A loop phenylalanine, with a leucine, a methionine and a pair of arginines among the other residues of the site, marks the surface addressed here on an anti-sigma factor antagonist from Rhodococcus. The binder is a 65-residue minibinder with two helices. All structures and effects on binding come from computation, and none is measured.

Target: MSIDAVAAGFEVFEVTVTHVYDLTILSVSGELDLVTAPQLTESIDAVITEHTPAALIIDLTGVPFLASMGMTVLVRTCEYLGRSTRFAVVADGPRTSRPLTLMGLDDTFALYSDLGSAVAALAS

Starting binder: DKKEIKELFYDIEDLMDDFLEEAQSFVEKIGGNDDEGKIILRKIREDYFRLNSLLEIVMIIILKQ

The predicted pose of the binder on its target:
Amino acid sequence: MSIDAVAAGFEVFEVTVTHVYDLTILSVSGELDLVTAPQLTESIDAVITEHTPAALIIDLTGVPFLASMGMTVLVRTCEYLGRSTRFAVVADGPRTSRPLTLMGLDDTFALYSDLGSAVAALAS
Amino acid sequence: DKKEIKELFYDIEDLMDDFLEEAQSFVEKIGGNDDEGKIILRKIREDYFRLNSLLEIVMIIILKQ
């Protein structure tokens, strides 16, 4: 896969799930856009259905570009979880955290610049 | 090539971010956070989001050629 992906000139998109007690972390790697957003949605749906976590963190530090559909997935997730599951996003890049902040989405869901801060906040 | 096209679209969205940031700064300077300023900013954010969404669709269409 890596050789074929390099020859085609595109990055691999991946979502990695980590469970720490009743906190679940989805670590996203690769561009988050119209093509890849369904994979994140599927991972979120699976986590909610199979684990019913008390807290969910979406870590975007491995995402070099967050497109509009990616923002839609985050807003939809926040709305779906409501008050039943604590929700936070981690982002620190110029094409992830900046557009989120400019859109005012840090008023909609918790936004942290590093995973440690998000874990500390949601685990307490 | 496809890398150059993708980077051009990223550069365009960086400029859109700069415009939105400047617009937010201007609204804060002239009216602060009053109700009219909030309404104007919400409309600007909506237009920004829609424009970027369309650009991203066009980028995907071009890159899949």

Mutations always refer to the binder, and each candidate is made from, and compared with, the best design so far.

## Candidate 1

In the binder, E13 on helix 1 rests against target F65, and N52 on helix 2 grazes target S68. What does E13Y+N52K do?

Predicted affinity increases, and both mutations are kept. Y13 still meets F65, while K52 reaches lightly to target L66, S68, M71 and P99. Binder D11 loses its salt bridge to target R95. An aromatic partner probably suits F65 better than a carboxylate, though either mutation could supply the gain.

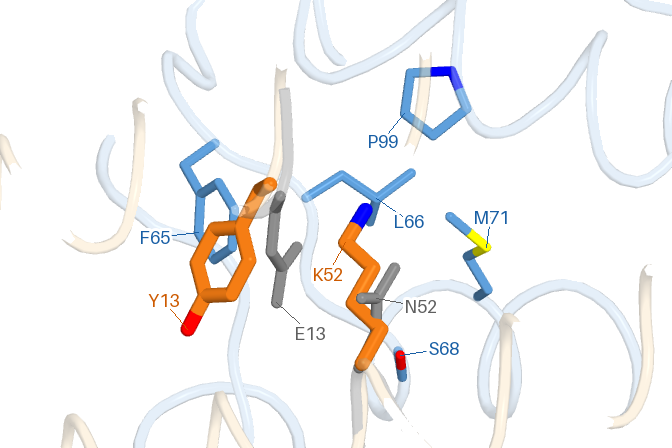
N52K and E13Y near target F65, L66, S68, M71 and P99, with old side chains gray, new ones orange and target residues blue. In every panel, a dashed line is a polar contact in that particular model; some don't hold up in repeat predictions, and the text doesn't count them.

## Candidate 2

Binder Q24 brushes target L102. Binder E56 lies against target F65 and A67 and hydrogen-bonds to the side chain and backbone of S68. How does Q24E+E56L fare?

Predicted affinity falls sharply, and the model cannot place the binder with confidence. Leucine cannot make the hydrogen bonds to S68, a plausible cause, but Q24E may contribute.

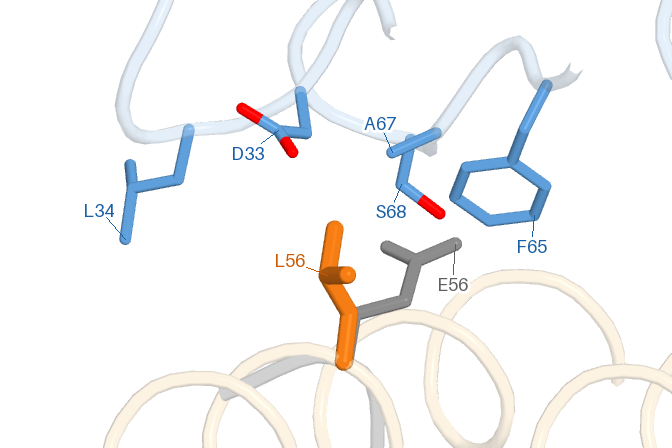
E56L, laid onto the earlier design's pose, near target F65, A67 and S68.

## Candidate 3

Binder Y10 contacts target F65 and R95, Y13 contacts F65, and Y48 leans on target M103. What follows from Y10E+Y13L+Y48H?

There is a large decrease in predicted affinity. E10 forms a salt bridge with R95 but leaves F65 and sits near the like-charged target E31. L13 stays on F65, and H48 hardly reaches M103. Lost aromatic packing and charge repulsion probably outweigh the new ion pair.

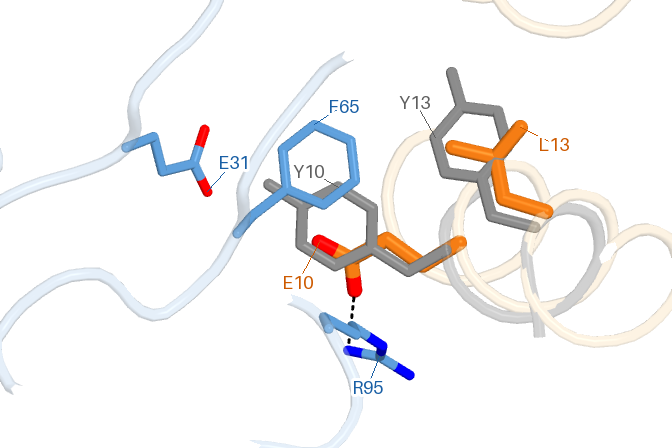
Y10E and Y13L with target E31, F65 and R95.

## Candidate 4

Y10F removes only the hydroxyl from the binder ring that meets target F65 and R95. Does it matter?

Predicted affinity is essentially unchanged, and tyrosine stays. The phenylalanine keeps both contacts, suggesting that the ring does the work here.

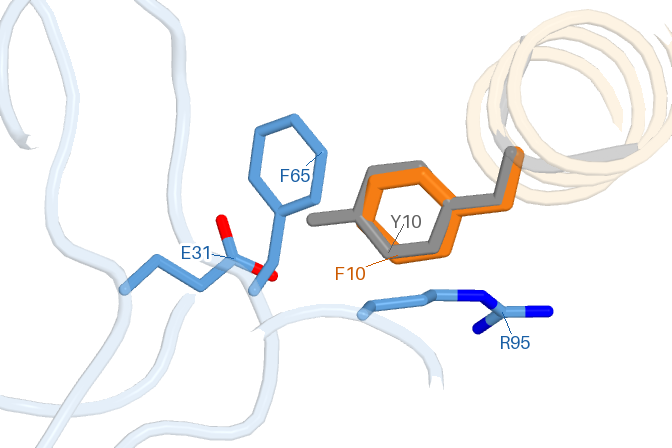
Y10F with target E31, F65 and R95.

## Candidate 5

On helix 2, binder R45 hydrogen-bonds to the backbone of target L102 and lies along M103. What happens with R45I?

Predicted affinity rises, and I45 is carried forward. Isoleucine keeps the M103 contact, and binder Q24 now bonds to the L102 backbone. Far away, binder K2 pairs with target D4 and K3 meets target A8, while binder K6 loses its salt bridge to target E31 and binder F49 leaves target M71. The gain may come from this wider adjustment more than from isoleucine itself.

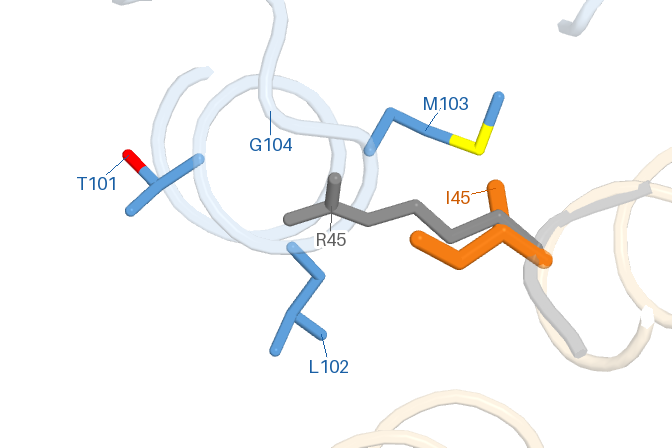
R45I beside target L102, M103 and G104.

## Candidate 6

Binder K6 hydrogen-bonds to the backbone of target G9 and touches target F10. Binder L8 has no lasting contact, and M59 skims target F65. What is the effect of K6R+L8I+M59R?

Predicted affinity drops steeply. R6 pairs with target E31, R59 pairs with E31 and D33, and I8 stays out of contact. The new salt bridges apparently fail to compensate for lost contacts at the start of helix 1, where binder K2 and K3 let go of target D4 and A8.

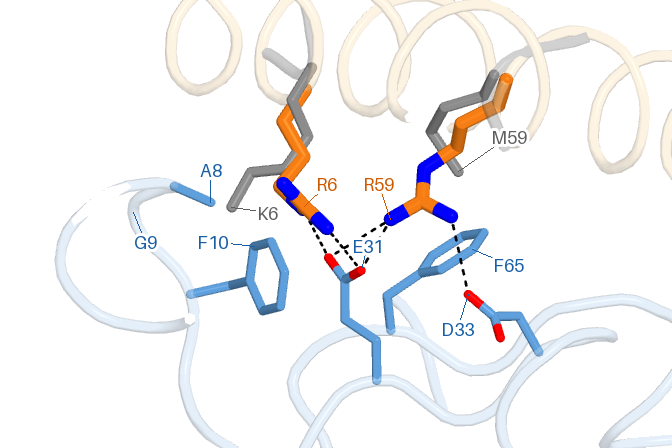
K6R and M59R near target G9, F10, E31, D33 and F65.

## Candidate 7

Binder E28 makes no regular contact, I45 touches target M103, and E56 bonds to target S68 beside F65 and A67. Where does E28R+I45R+E56D lead?

Predicted affinity increases, and all three mutations are kept, returning position 45 to arginine. D56 preserves the S68 hydrogen bonds, R45 regains the target L102 backbone, and R28 stays clear of the target. Binder K52 now bonds to the backbone of target L66, and the K6 and F49 contacts with target E31 and M71 return. The shorter acid may let helix 2 seat more closely, but its share cannot be separated.

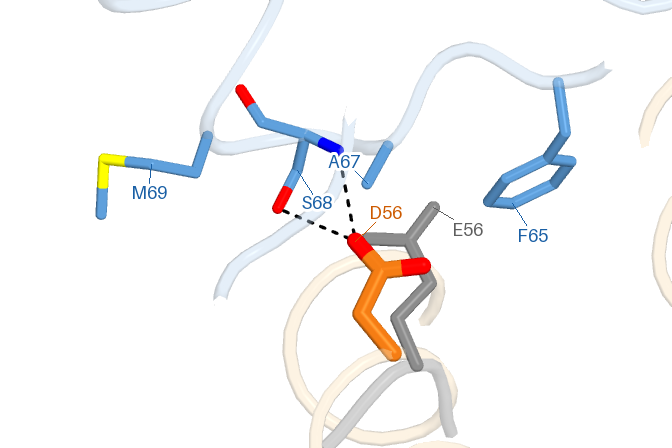
E56D among target F65, A67, S68 and M69.

## Candidate 8

Binder Y10 meets target F65 and R95, and I57 grazes target L34. Binder K64 contacts target A5 and F10 and pairs with D33. What comes of Y10P+I57E+K64R?

The result is a large decrease in predicted affinity. P10 only brushes R95, E57 still grazes L34, and R64 retains just a faint touch on target F10. Proline removes the aromatic ring and probably distorts helix 1, while the lost D33 salt bridge may add to the cost.

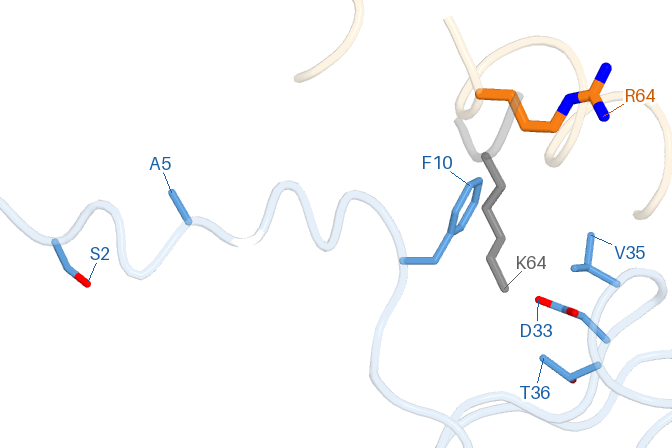
K64R near target A5, F10 and D33.

## Candidate 9

Binder Q24 bonds to the target L102 backbone, F49 nestles against target S68, M71 and M103, and L63 touches target A8 and F10. How does Q24M+F49N+L63Y compare?

Predicted affinity is far lower. N49 hydrogen-bonds to S68 and keeps M103 but loses M71. M24 cannot make the backbone bond, and Y63 has no stable partner. A small polar residue probably fills the space between the methionines poorly, although each mutation gives something up.

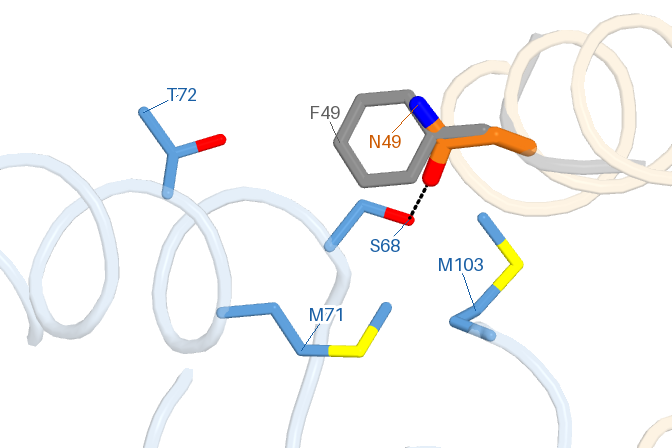
F49N with target S68, M71, T72 and M103.

## Candidate 10

Binder K6 now bonds to the target G9 backbone, touches target F10 and pairs with E31. What does K6R do alone?

Predicted affinity decreases. Arginine keeps F10 and E31 but loses the G9 hydrogen bond, and binder K2 parts from target D4. Charge alone seems insufficient, with lysine's compact tip fitting this spot better.

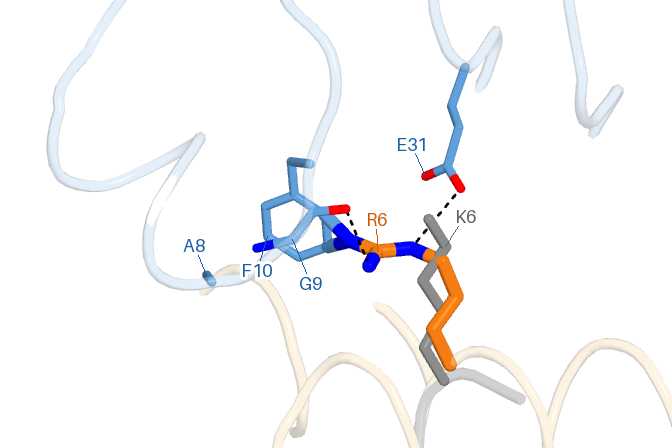
K6R near target G9, F10 and E31.

## Candidate 11

Binder K3 lies against target A8 and G9, one turn from K6 and its contacts with target G9, F10 and E31. What about K3G+K6V?

Predicted affinity goes down. G3 loses hold of the target, and V6 only skims target F10. Both residues are probably too short for these contacts, and both are weaker helix formers than lysine.

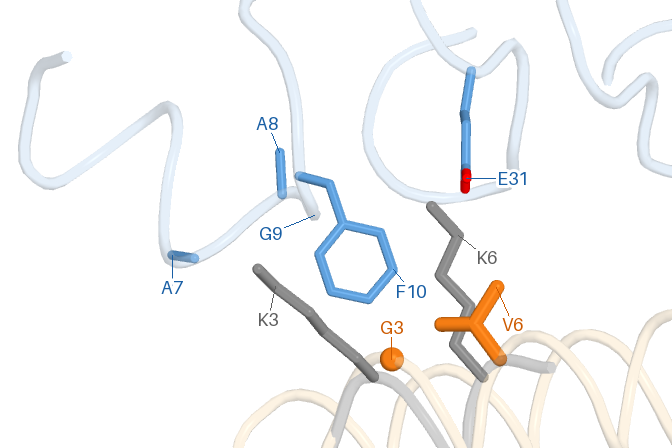
K6V and K3G near target A8, G9, F10 and E31.

## Candidate 12

Binder Y10 meets target F65 and R95, E21 pairs with target R98 beside L102, and F49 contacts target S68, M71 and M103. What does Y10Q+E21L+F49Y bring?

It brings a steep fall in predicted affinity. Q10 loses F65, L21 keeps L102 without the salt bridge, and Y49 trades M71 for a hydrogen bond to target T72. That bond apparently cannot offset the combined losses.

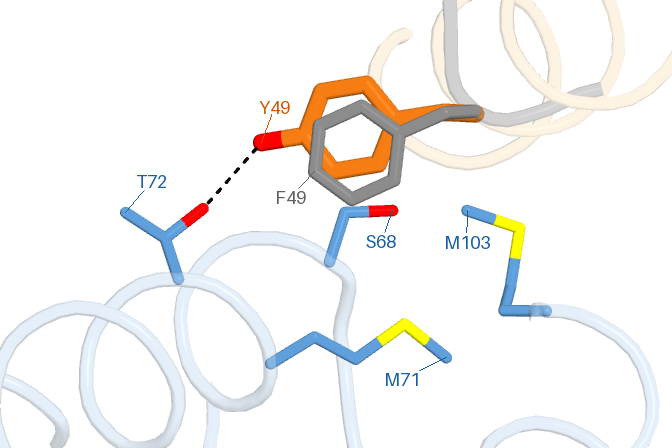
F49Y with target S68, M71, T72 and M103.

## Candidate 13

Binder K6 engages target G9, F10 and E31, while R45 holds the target L102 backbone and touches M103. How does K6N+R45D turn out?

Predicted affinity decreases greatly. N6 scarcely reaches E31, and D45 scarcely reaches M103. Since isoleucine serves at position 45, any cost there probably reflects lost nonpolar contact or the added negative charge more than the absence of arginine.

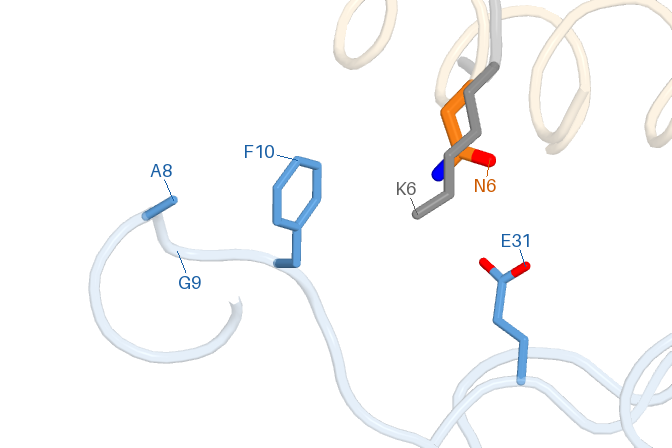
K6N near target G9, F10 and E31.

## Candidate 14

Binder L20 touches target L102, and the terminal Q65 brushes target D4. Binder K52 bonds to the target L66 backbone and runs along A67, S68 and M71. What results from L20Y+K52M+Q65E?

Predicted affinity declines. M52 keeps S68 and M71 but has no amine for the backbone bond. Neither Y20 nor E65 holds a contact, although binder Y48 gains target P99 and L102. The losses at positions 20 and 52 are both plausible causes.

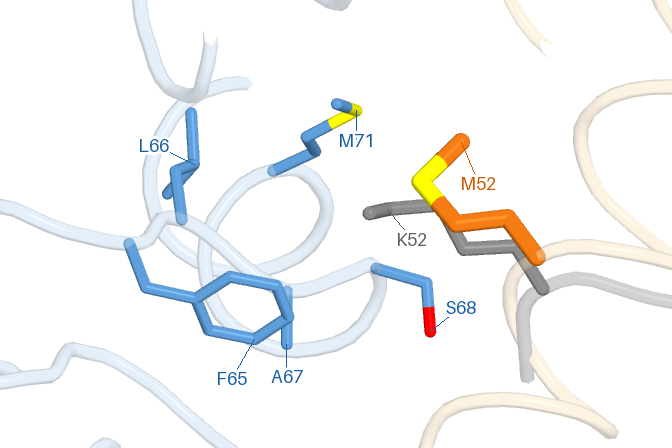
K52M beside target L66, A67, S68 and M71.

## Candidate 15

Binder Y10 rests on target F65 and R95, and L63 on target A8 and F10. What happens with the smaller side chains of Y10V+L63V?

Predicted affinity decreases. V10 keeps R95 but loses F65, and V63 drops out of contact. Valine is nonpolar but probably lacks the reach these positions need.

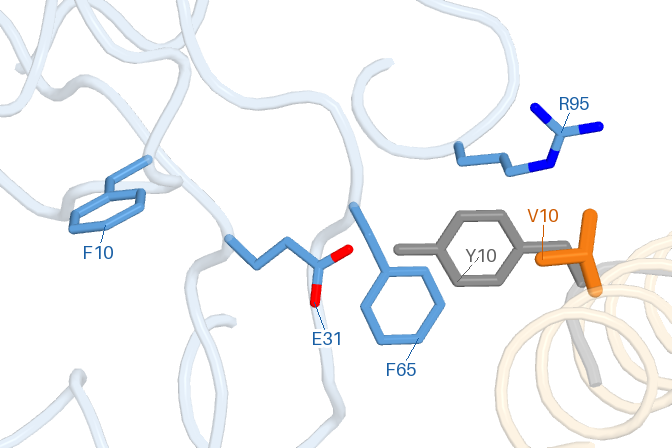
Y10V with target F10, E31, F65 and R95.

## Candidate 16

K6Y puts a ring where the binder's lysine meets target G9, F10 and E31. Which way does the prediction move?

Predicted affinity falls. Y6 touches G9 and hydrogen-bonds to E31, but the salt bridge, the G9 backbone bond and the target F10 contact are gone. As with arginine, a substitute seems to do only part of lysine's job.

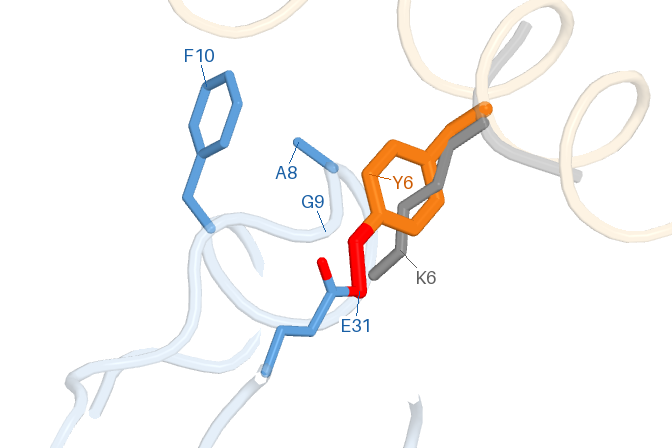
K6Y near target G9, F10 and E31.

## Candidate 17

Binder D56 touches target A67 and hydrogen-bonds to S68, while K6 engages target G9, F10 and E31. What is the outcome of K6M+D56W?

Predicted affinity drops sharply. M6 touches G9 and F10 without polar bonds. W56 leaves S68 for target F10, E31, D33 and F65, hydrogen-bonding to D33. As with leucine at 56, losing the acid's bonds to S68 is a likely cause, though neither mutation is tested alone.

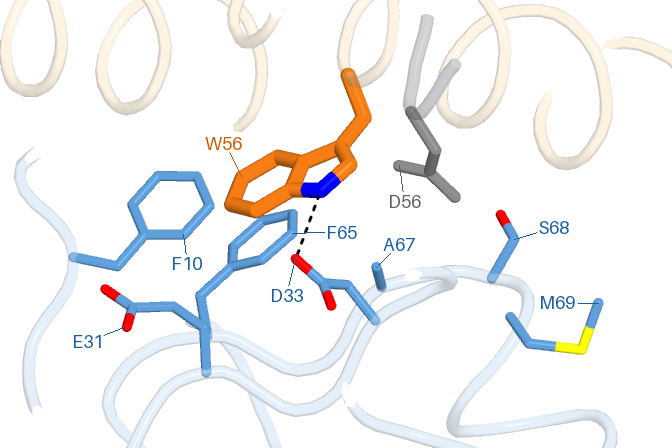
D56W among target F10, E31, D33, F65 and S68.

## Candidate 18

Binder K2 pairs with target D4 and touches A8. Binder K52 bonds to the target L66 backbone beside A67, S68 and M71, and L63 meets target A8 and F10. How does K2R+K52L+L63A fare?

Predicted affinity is lower. R2 and A63 make no lasting contact, and L52 keeps only S68. Binder K3 and K6 also lose contacts with target A8, G9 and F10, so the decrease probably reflects loosening in several places.

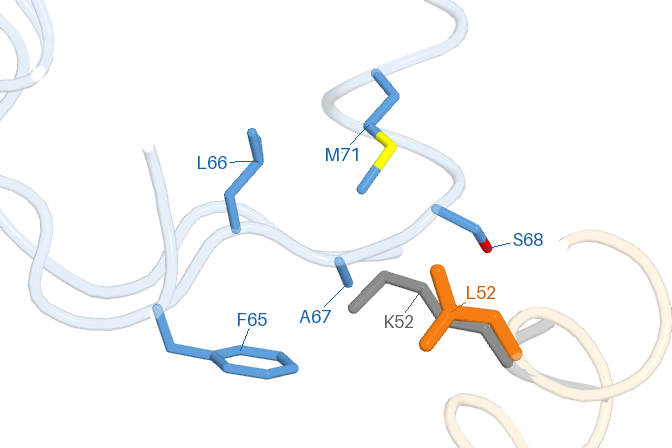
K52L beside target L66, A67, S68 and M71.

## What the target wants

The best design overall is candidate 7, which differs from the start by E13Y+E28R+N52K+E56D. Its predicted affinity is far higher than the starting binder's, and its interface is modelled with confidence.

Final binder: DKKEIKELFYDIYDLMDDFLEEAQSFVRKIGGNDDEGKIILRKIREDYFRLKSLLDIVMIIILKQ

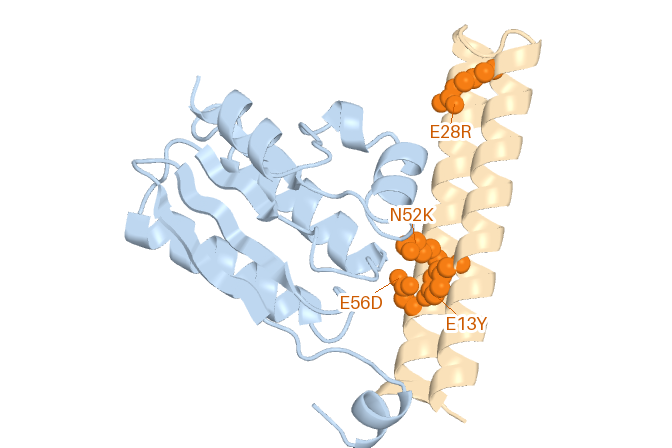
The final complex, with the target pale blue, the binder pale orange and side chains that differ from the start as orange spheres.

The predictions favor aromatic rings at binder positions 10 and 13 against target F65, with tyrosine or phenylalanine serving at 10. They favor a small acid at 56 to hydrogen-bond with target S68, and lysine at 52 to reach the L66 backbone. Binder F49, Y48 and L20 cover target M71, M103 and L102, while position 45 accepts arginine or isoleucine. Binder D14, D18 and E21 complement target R95 and R98, though none is tested alone.

Near the target's N-terminus, the predictions favor lysine at binder position 6, which outperforms both arginine and tyrosine as single mutations. Binder K2, K3, L63 and K64 complete that edge.

Changes to avoid include removing the ring at 10, placing a hydrophobic residue at 56, making 49 more polar and putting an acid at 45, although these verdicts rest on combined mutations. New salt bridges or hydrogen bonds tend not to raise predicted affinity when they come at the expense of existing packing and backbone contacts.